# What a Small Binder Needs on This Target

The target is 5'-methylthioadenosine phosphorylase from Alphaproteobacteria.

Target sequence: MKRLIFALAATLTTGTAAADGFVMGAGRWTCEQVLTIAAQAEGSEFEQLAGWLMGFWSHATFQRETRFIDIVEDVGGRGIFDATMGECQRAPGDTQLYIVSRSMIENTK

Starting binder sequence: MSELERRLRRLSENLGANDEDEVVETILEYYDEFLEDPEITRQDIHETLEEFMSSQGVKSPQIQLVTAFIYEFREEARAA

Computed backbone of the complex, before any changes:
């Protein structure tokens, strides 16, 4: 005996396109922490922050079209770092860095 | 066309602005002022571009990237 319930249950479980990565390192830091570290502009936390951002955006260039790659080249690593700090200043202080970085990438067309 | 204008037009093609040519031309006019005055800071550049570009419907993340590009381009020109 097959029930309509099985079809409805399967439909309800297919709606999740957004999940999900797993974030490690500086990407888990809050914008409040990130802005404090950036203002110091030195030390291992600053280097980890800069490296994380450059790595995250570098990986995105393998996922995206040629125009995205060109924009990243035009702006450069220092430019992306500074633009990210600008967006963190607008975000709630407890917003995690990866959320800001993903939003910037998604809005870069 | 200058190298600045060429790269800025490439960066500006999909900003979602109401008038992309106006955005490019206005930013180029602002750039001449930014280059001329050594006291203009990155924050001054951002505030100027944000006011104009947001009026054109450009979103904050894209304004930040254009700001970063314009600032770095100016700093390279000054170092030359």
């Amino acid at each position: 005996m097959k029930r309509l319930i099985f079809a409805l249950a399967a439909t309800l479980t297919t709606g999740t396109a957004a999940a999900d990565g797993f974030v490690m390192g500086a990407g888990r830091w809050t914008c409040e922490q990130v802005l404090t570290i950036a203002a110091q502009a030195e030390g291992s936390e600053f280097e980890q922050l800069a490296g994380w951002l450059m790595g995250f955006w570098s990986h995105a260039t393998f996922q995206r079209e040629t125009r995205f790659i060109d924009i990243v080249e035009d702006v450069g690593g220092r430019g992306i770092f500074d633009a990210t700090m600008g967006e963190c200043q607008r975000a709630p202080g407890d917003t995690q860095l990866y959320i800001v970085s993903r939003s910037m990438i998604e809005n870069t067309k | 066309m200058s190298e600045l204008e060429r790269r800025l037009r490439r960066l500006s093609e999909n900003l979602g602005a109401n008038d992309e040519d106006e955005v490019v031309e206005t930013i180029l006019e602002y750039y001449d002022e930014f280059l001329e005055d050594p006291e203009i800071t990155r924050q001054d550049i951002h505030e100027t571009l944000e006011e104009f570009m947001s009026s054109q419907g450009v979103k904050s993340p894209q304004i930040q990237l254009v700001t970063a590009f314009i600032y770095e381009f100016r700093e390279e020109a000054r170092a030359a």

Every structure and every outcome you will hear about is computed by a structure prediction model; nobody has measured any of it in an assay.

## Helix 4, facing the target's Glu87

Our first mutant carries two substitutions on the binder's helix 4, P61H and Q64Y. In the parent sequence, Pro61 packs against the target's Glu87, Met104 and Asn107. Gln64 packs on Ala83, Gly86 and Glu87, and its side chain hydrogen-bonds to Glu87 and to the backbone of Gly86. Make your guess.

Taken together, P61H and Q64Y appear to disfavor binding, and strongly, in the prediction. The parent sequence stays. The model cannot settle on a pose, so there are no new contacts to read. One likely reason is that tyrosine is bulkier than glutamine and lacks its amide group.

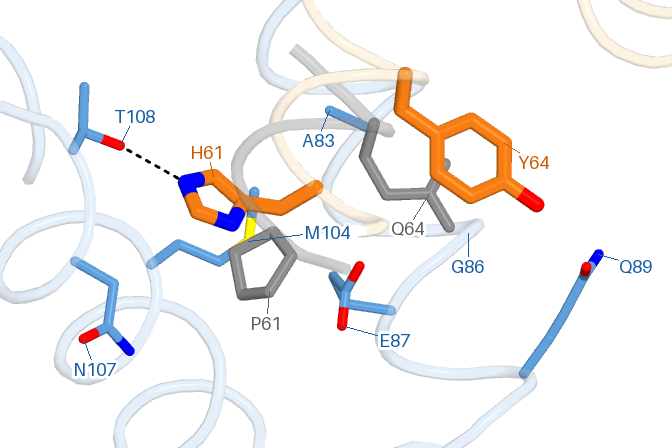
Close-up of P61H and Q64Y near the target's Glu87, Met104 and Asn107, with old side chains gray, new ones orange and target residues blue. The close-ups each come from a single predicted structure, whose polar contacts are dashed; a bond that most other predictions lack is treated as absent in the text.

The next mutant keeps Q64Y but pairs it with N14K, on helix 1. Asn14 packs on the target's Arg67 and Lys109, and its side chain hydrogen-bonds to the backbone of Lys109. Gln64 has the contacts we just described.

My entry for N14K with Q64Y reads: a much impaired binder, as predicted. We keep the parent sequence. Again the modelled complex is too uncertain to interpret. Lysine would bring positive charge toward Arg67 and Lys109, which probably doesn't help, but the pair can't tell us which substitution does the damage.

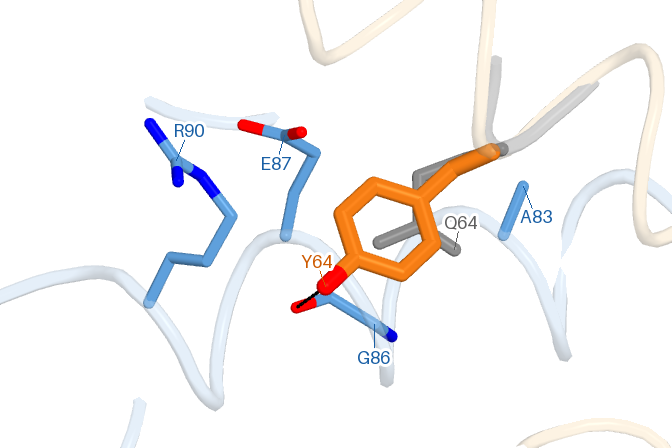
Close-up of Q64Y, with the target's Ala83, Gly86, Glu87 and Arg90.

Now for smaller changes at the same helix 4 positions: P61V and Q64N. The old residues are Pro61, against Glu87, Met104 and Asn107, and Gln64, with its packing and its hydrogen bonds to Glu87 and the Gly86 backbone.

Predicted affinity for this mutant goes down, plainly but not drastically, and the parent sequence holds. Val61 still packs on Met104 and Asn107 but loses Glu87. Asn64 keeps its hydrogen bond to Glu87 and loses the one to the Gly86 backbone. Asparagine has the same amide on a shorter side chain, which may be why part of the network survives.

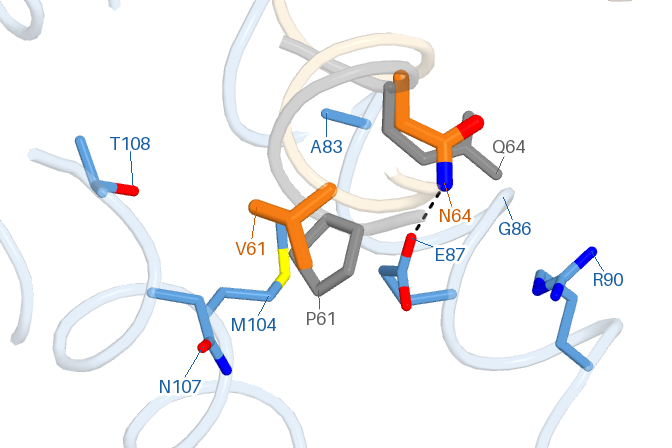
Close-up of P61V and Q64N, with the target's Ala83, Glu87, Met104 and Asn107.

## Helix 1, along the target's Asp70 and Asp74

Let's cross to helix 1, for R10Q and L11R. Arg10 packs on the target's Asp70 and forms a salt bridge with Asp74. Leu11 packs on Ile71. Both also make backbone hydrogen bonds to Arg67.

I'd annotate R10Q with L11R as probably a worse binder, by a plain margin in the model. Nothing is carried forward. Gln10 keeps only the backbone hydrogen bond to Arg67, and Arg11 just grazes Ile71 and Val75. The likely reason is a double mismatch: a positive charge is removed beside acidic residues, and another is placed beside greasy ones.

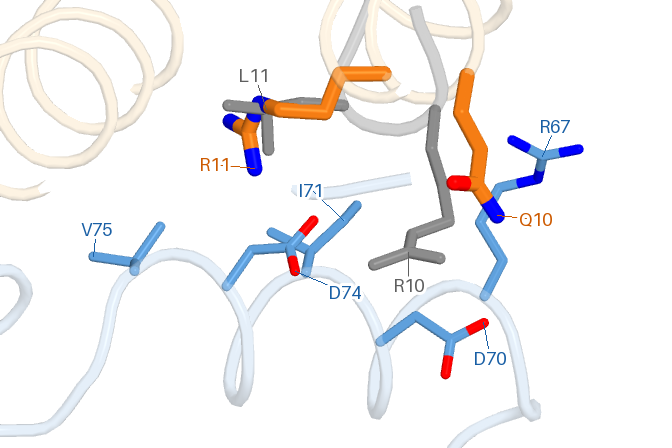
Close-up of R10Q and L11R, with the target's Arg67, Asp70, Ile71, Asp74 and Val75.

The same two positions change again, now as R10N and L11F, along with A68G on helix 4. You know Arg10 and Leu11. Ala68 packs on the target's Gly79.

Here is the call for R10N, L11F and A68G: predicted binding is down, by a large margin. The parent sequence stays. Phe11 does pack on Ile71 and Val75, but Asn10 makes only faint contact with Arg67, Asp70 and Ile71, and Gly68 hardly reaches Gly79. Losing the arginine's charge near Asp74 probably costs something, though three changes at once leave the blame shared.

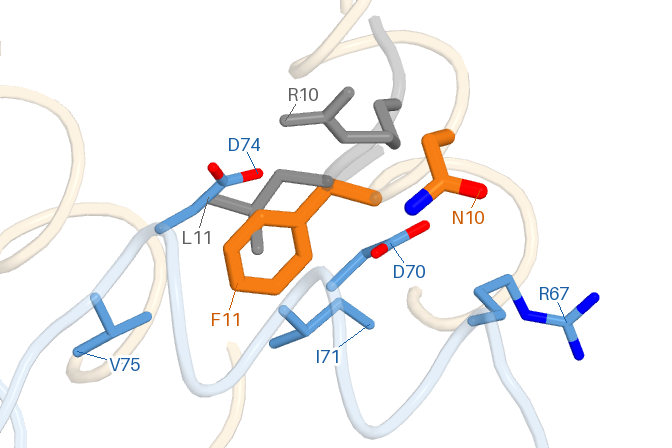
Close-up of R10N and L11F, with the target's Arg67, Asp70, Ile71, Asp74 and Val75.

Next come N14K on helix 1, and S60T and E72M on helix 4. Asn14 sits on Arg67 and Lys109, as before. Ser60 packs on the target's Arg90 and hydrogen-bonds to Glu87 and Arg90. Glu72 packs on Arg78, but its negative charge also lies close to Asp82.

If N14K, S60T and E72M are made together, the binder is expected to bind the target much worse. We return to the parent sequence. No dependable pose comes back. Lys14 would again put positive charge near Arg67 and Lys109, a plausible contributor, but not an isolated one.

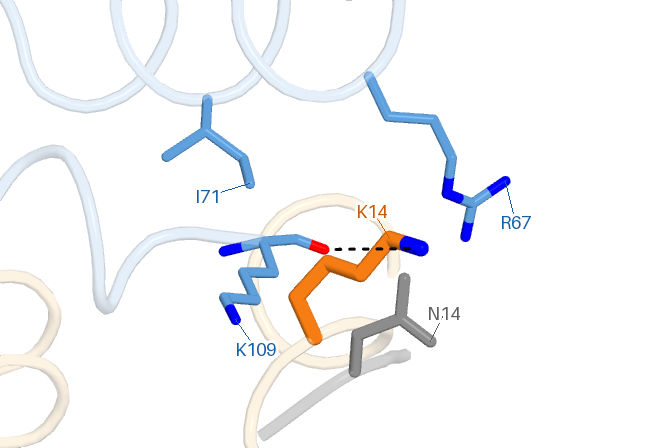
Close-up of N14K, with the target's Arg67, Ile71 and Lys109.

## Leu65 and its surroundings

Leu65, on helix 4, packs on the target's Trp57, Val75 and Thr108. This mutant has L65G plus K59M, in the loop before the helix, where Lys59 only brushes Asn107.

Taken as a pair, K59M and L65G appear to disfavor binding heavily in the prediction. Neither is kept. The model gives no interface worth reading. Glycine has no side chain to fill leucine's place, and that is the likelier source of trouble, since Lys59 has so little contact to lose.

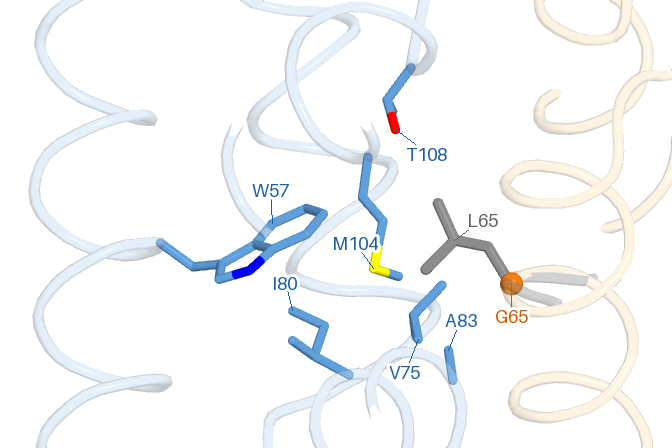
Close-up of L65G laid onto the earlier design's pose, with the target's Trp57, Val75 and Thr108.

Leu65 changes again, to alanine, alongside E13A on helix 1. Glu13 forms a salt bridge with the target's Arg67.

The entry for E13A with L65A: a badly impaired binder, by prediction. The parent sequence remains. Once more the placement is unreliable. Alanine is greasy but small, so lost bulk at position 65 is a reasonable suspect; the lost negative charge beside Arg67 is another.

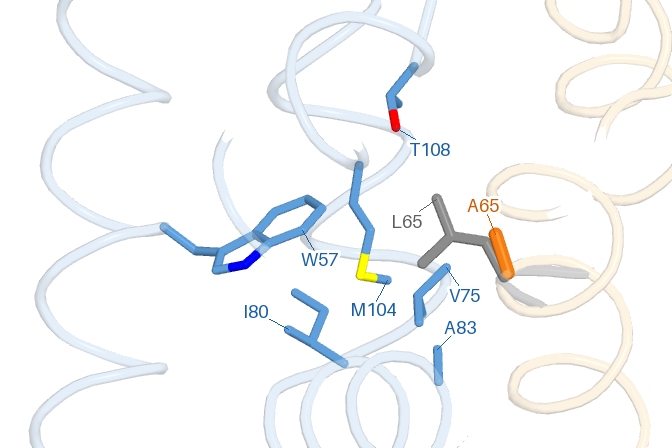
Close-up of L65A laid onto the earlier design's pose, with the target's Trp57, Val75 and Thr108.

A third version has L65E, with L11A and A68S. Leu65 and Leu11 both offer greasy surface, Leu11 to Ile71, and Ala68 rests on Gly79.

Predicted affinity for this triple mutant goes down a long way, and the substitutions are dropped. No credible pose emerges. Glutamate puts a charge where leucine met Trp57 and Val75, a poor match in polarity, while alanine at position 11 shrinks a second greasy contact.

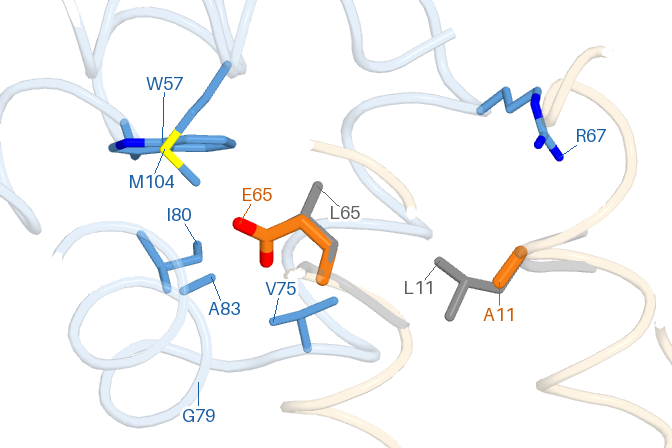
Close-up of L11A and L65E laid onto the earlier design's pose, with the target's Trp57, Arg67 and Val75.

## Charged and polar positions on helices 1, 3 and 4

Back to Glu13 and its salt bridge with Arg67. This mutant has E13K, a full charge reversal, together with Q64N, where glutamine packs on Ala83, Gly86 and Glu87 and holds its two hydrogen bonds.

I'd annotate E13K with Q64N as probably a far worse binder, on the model's evidence. The parent sequence is unchanged. Yet the interface is readable: Lys13 packs on Arg67, and Asn64 keeps its packing and its bond to Glu87. Elsewhere, Arg42 on helix 3 loses a salt bridge with the target's Asp82. Like charges at Arg67 may hurt, but these contacts don't fully explain so large a drop.

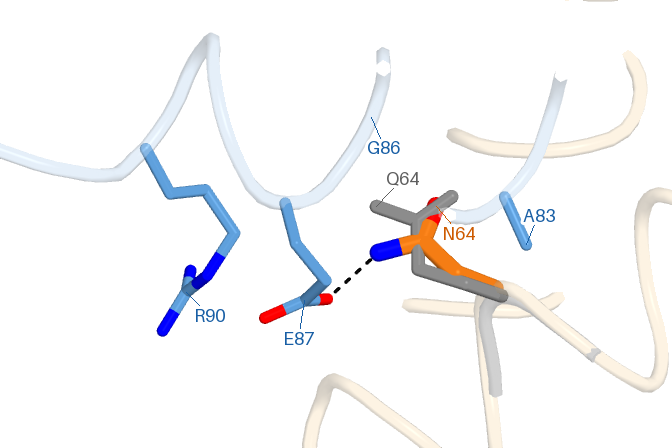
Close-up of Q64N, with the target's Ala83, Gly86, Glu87 and Arg90.

Now N14L on helix 1 and Q62S on helix 4. Asn14 packs on Arg67 and Lys109 and bonds to the Lys109 backbone. Gln62 uses its side chain to hydrogen-bond to the backbone of Asn107.

Here is the call for N14L with Q62S: predicted binding is flat. With no gain, the parent sequence stays as it was. Leu14 packs on Arg67, Ile71 and Lys109, and Ser62 still hydrogen-bonds to Asn107. Leucine's new contact with Ile71 may make up for the polar contact it gives away.

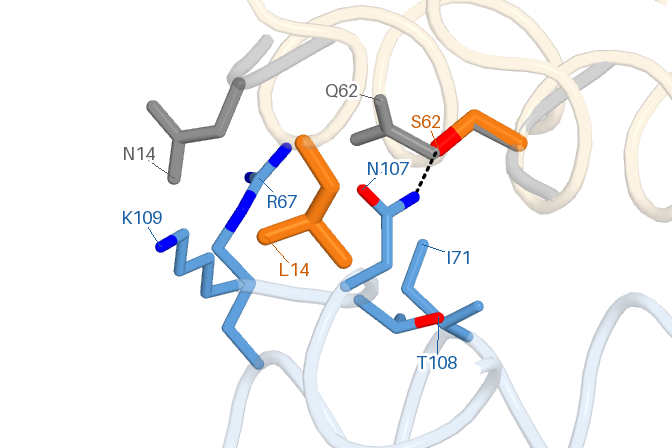
Close-up of N14L and Q62S, with the target's Arg67, Ile71, Asn107 and Lys109.

Three charged residues change in the next mutant: E13K, R42Y and E72N. Glu13 has its salt bridge with Arg67. Arg42 packs on Asp82 and forms a salt bridge with it. Glu72 packs on Arg78, with its charge uncomfortably near Asp82.

If E13K, R42Y and E72N are made, the binder is predicted to bind the target better, by a clear step. All three are carried forward into a new parent sequence. Lys13 packs on Arg67 despite the like charge, Tyr42 still packs on Asp82, and Asn72 now hydrogen-bonds to Asp82. Replacing a repelling charge with a neutral polar group at position 72 is the most natural explanation, but the trio doesn't isolate it.

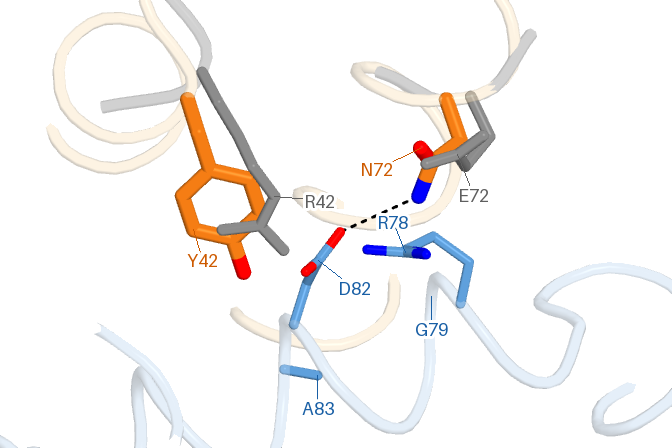
Close-up of R42Y and E72N, with the target's Arg78, Gly79, Asp82 and Ala83.

## Helices 1 and 4 again, with helix 3 behind them

From the new parent sequence, we take Q64E and A68M. Gln64 has its familiar contacts with Ala83, Gly86 and Glu87. Ala68 now packs on both Gly79 and Ala83.

Taken as a pair, Q64E and A68M appear to disfavor binding strongly, according to the model. Neither is retained. The pose is lost. Glutamate would bring negative charge toward Glu87, and methionine is much larger than alanine; either could matter.

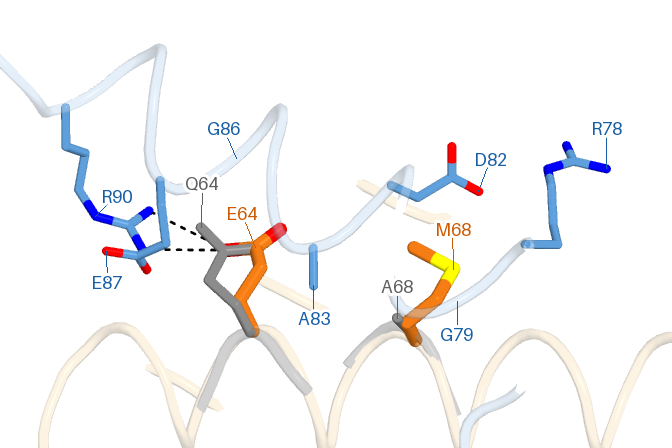
Close-up of Q64E and A68M, with the target's Gly79, Ala83, Gly86 and Glu87.

Next, R10L on helix 1, E50Y on helix 3 and A68K on helix 4. Arg10 packs on Asp70 and pairs with Asp74. Glu50 forms a salt bridge with the target's Arg90. Ala68 packs on Gly79 and Ala83.

The entry for R10L, E50Y and A68K: a severely impaired binder, as computed. The parent sequence stands. There is no settled complex to inspect. Two of the changes remove charges that were paired with opposite ones on the target, which probably contributes.

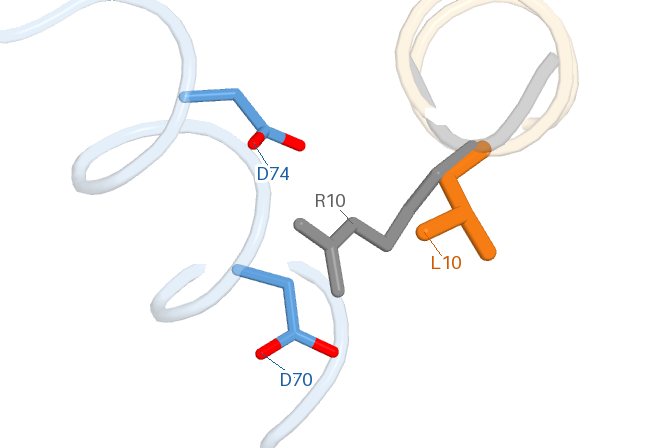
Close-up of R10L laid onto the earlier design's pose, with the target's Asp70 and Asp74.

A milder pair follows: R10N and S60I. Arg10 keeps its acidic partners, Asp70 and Asp74. Ser60 packs on Arg90 and hydrogen-bonds to Glu87 and Arg90.

Predicted affinity for R10N with S60I goes down, by a plain margin, so neither is adopted. Asn10 hydrogen-bonds to Asp74, and Ile60 still packs on Arg90 but makes no hydrogen bonds. The likely reason is polarity: a salt bridge becomes a neutral contact, and a greasy side chain replaces a hydroxyl among charged residues.

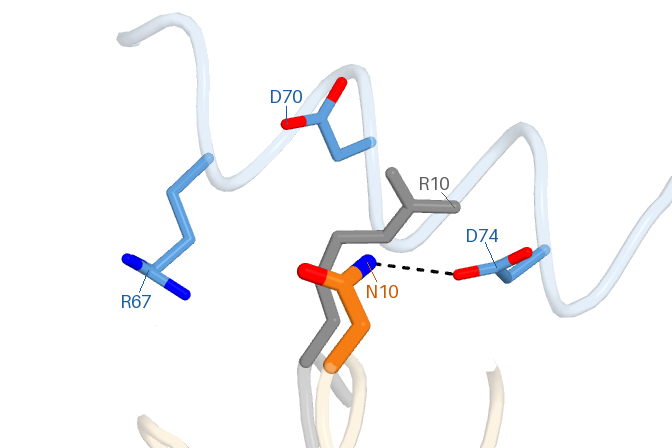
Close-up of R10N, with the target's Arg67, Asp70 and Asp74.

Now R7K on helix 1 and F52Y on helix 3. Arg7 forms a salt bridge with Asp74 and hydrogen-bonds to its backbone. Phe52 has no steady contact with the target.

I'd annotate R7K with F52Y as probably a better binder, plainly so in the prediction. Both join the parent sequence. Lys7 packs on Asp74, Tyr52 still touches nothing steadily, and Leu11 gains packing on Val75. Lysine keeps the positive charge near Asp74, so the swap is at least tolerable, but the contacts don't explain the gain.

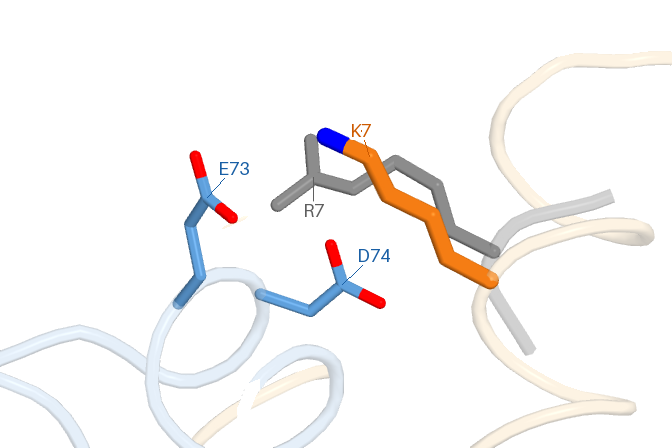
Close-up of R7K, with the target's Glu73 and Asp74.

This mutant combines R10G, P61R and Q62W. Arg10 packs on Arg67 and Asp70 and pairs with Asp74. Pro61 packs on Glu87, Met104 and Asn107. Gln62 hydrogen-bonds to the Asn107 backbone.

Here is the call for R10G, P61R and Q62W: predicted binding is down, and steeply. We stay with the parent sequence. The model finds no stable arrangement. Glycine offers no charge to Asp74, a probable loss, and the two bulkier helix 4 residues may add to it.

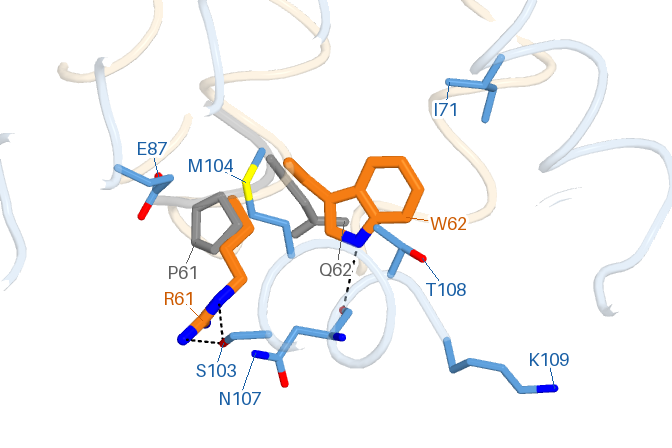
Close-up of P61R and Q62W, with the target's Glu87, Met104, Asn107 and Thr108.

Then L11M, P61A and A68Q. Leu11 now packs on Ile71 and Val75, Pro61 keeps its three partners, and Ala68 rests on Gly79.

If L11M, P61A and A68Q are made together, the binder is expected to bind the target far worse. None is kept. No convincing pose appears. Methionine is still greasy, so the larger, polar glutamine beside Gly79 seems the likelier problem, though that is only an inference.

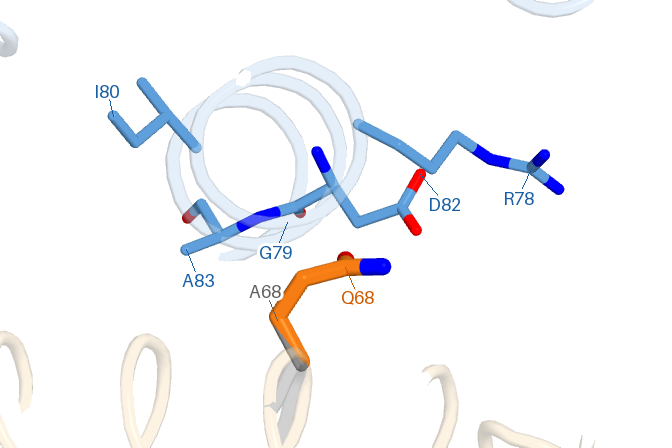
Close-up of A68Q laid onto the earlier design's pose, with the target's Arg78, Gly79, Asp82 and Ala83.

Here are S12M on helix 1 and Q64N on helix 4. Ser12 has no steady contact with the target. Gln64 packs on Ala83, Gly86 and Glu87, with hydrogen bonds to Glu87 and the Gly86 backbone.

Taken as a pair, S12M and Q64N appear to favor binding, by a clear step in the prediction, and both are carried forward. Asn64 keeps its packing and its bond to Glu87, but not the one to Gly86. Met12 still has no steady contact. Asn14 shifts from Lys109 toward Arg67 and Ile71, while Lys7 loses its packing on Asp74. Asparagine's amide explains what is kept; the contacts don't explain the gain.

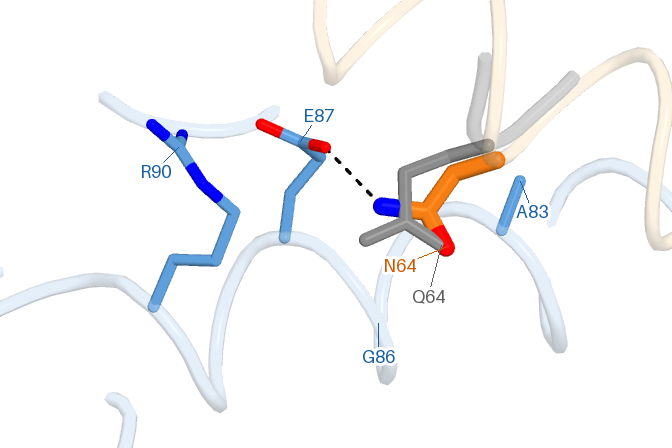
Close-up of Q64N, with the target's Ala83, Gly86, Glu87 and Arg90.

That last mutant is the overall best, predicted to bind far better than the starting design. It carries R7K, S12M, E13K, R42Y, F52Y, Q64N and E72N.

Final binder sequence: MSELERKLRRLMKNLGANDEDEVVETILEYYDEFLEDPEITYQDIHETLEEYMSSQGVKSPQINLVTAFIYNFREEARAA

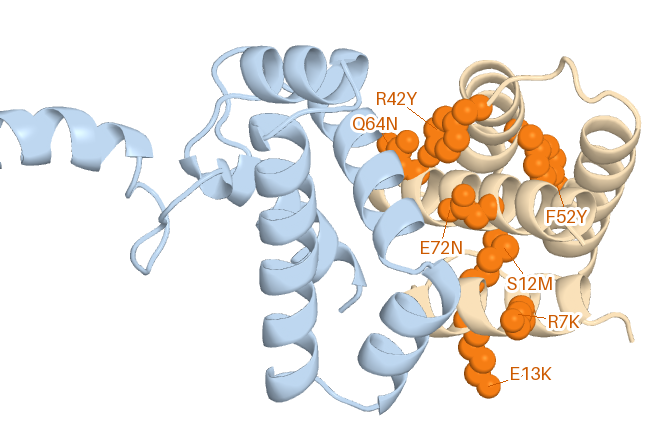
The whole final complex, with the target pale blue, the binder pale orange and the side chains that differ from the start shown as orange spheres.

## What this target wants from a binder

On helix 1, the predictions favor a positive charge facing Asp70 and Asp74. Arg10 fills that role, and every replacement for it sits in a weaker mutant, always with company. Position 7 accepts lysine. Position 11 favors leucine against Ile71 and Val75. Position 14 tolerates asparagine or leucine, while lysine, near Arg67 and Lys109, appears only in mutants that fare badly.

On helix 4, keep leucine at position 65: glycine, alanine and glutamate all coincide with large predicted losses. Keep Ala68 small, but not as small as glycine. Pro61 suits Glu87, Met104 and Asn107 better than anything tried there, and Ser60 offers hydrogen bonds to Glu87 and Arg90. Position 64 wants an amide; tyrosine and glutamate do poorly, while asparagine's fortunes depend on what accompanies it.

Near Asp82, avoid negative charge. Asparagine at position 72 and tyrosine at position 42 both belong to the best design, as does Lys13, which also appears in a much weaker mutant. Most of these substitutions came in groups, so treat each lesson as a strong hint from the model, and test them one at a time if you can.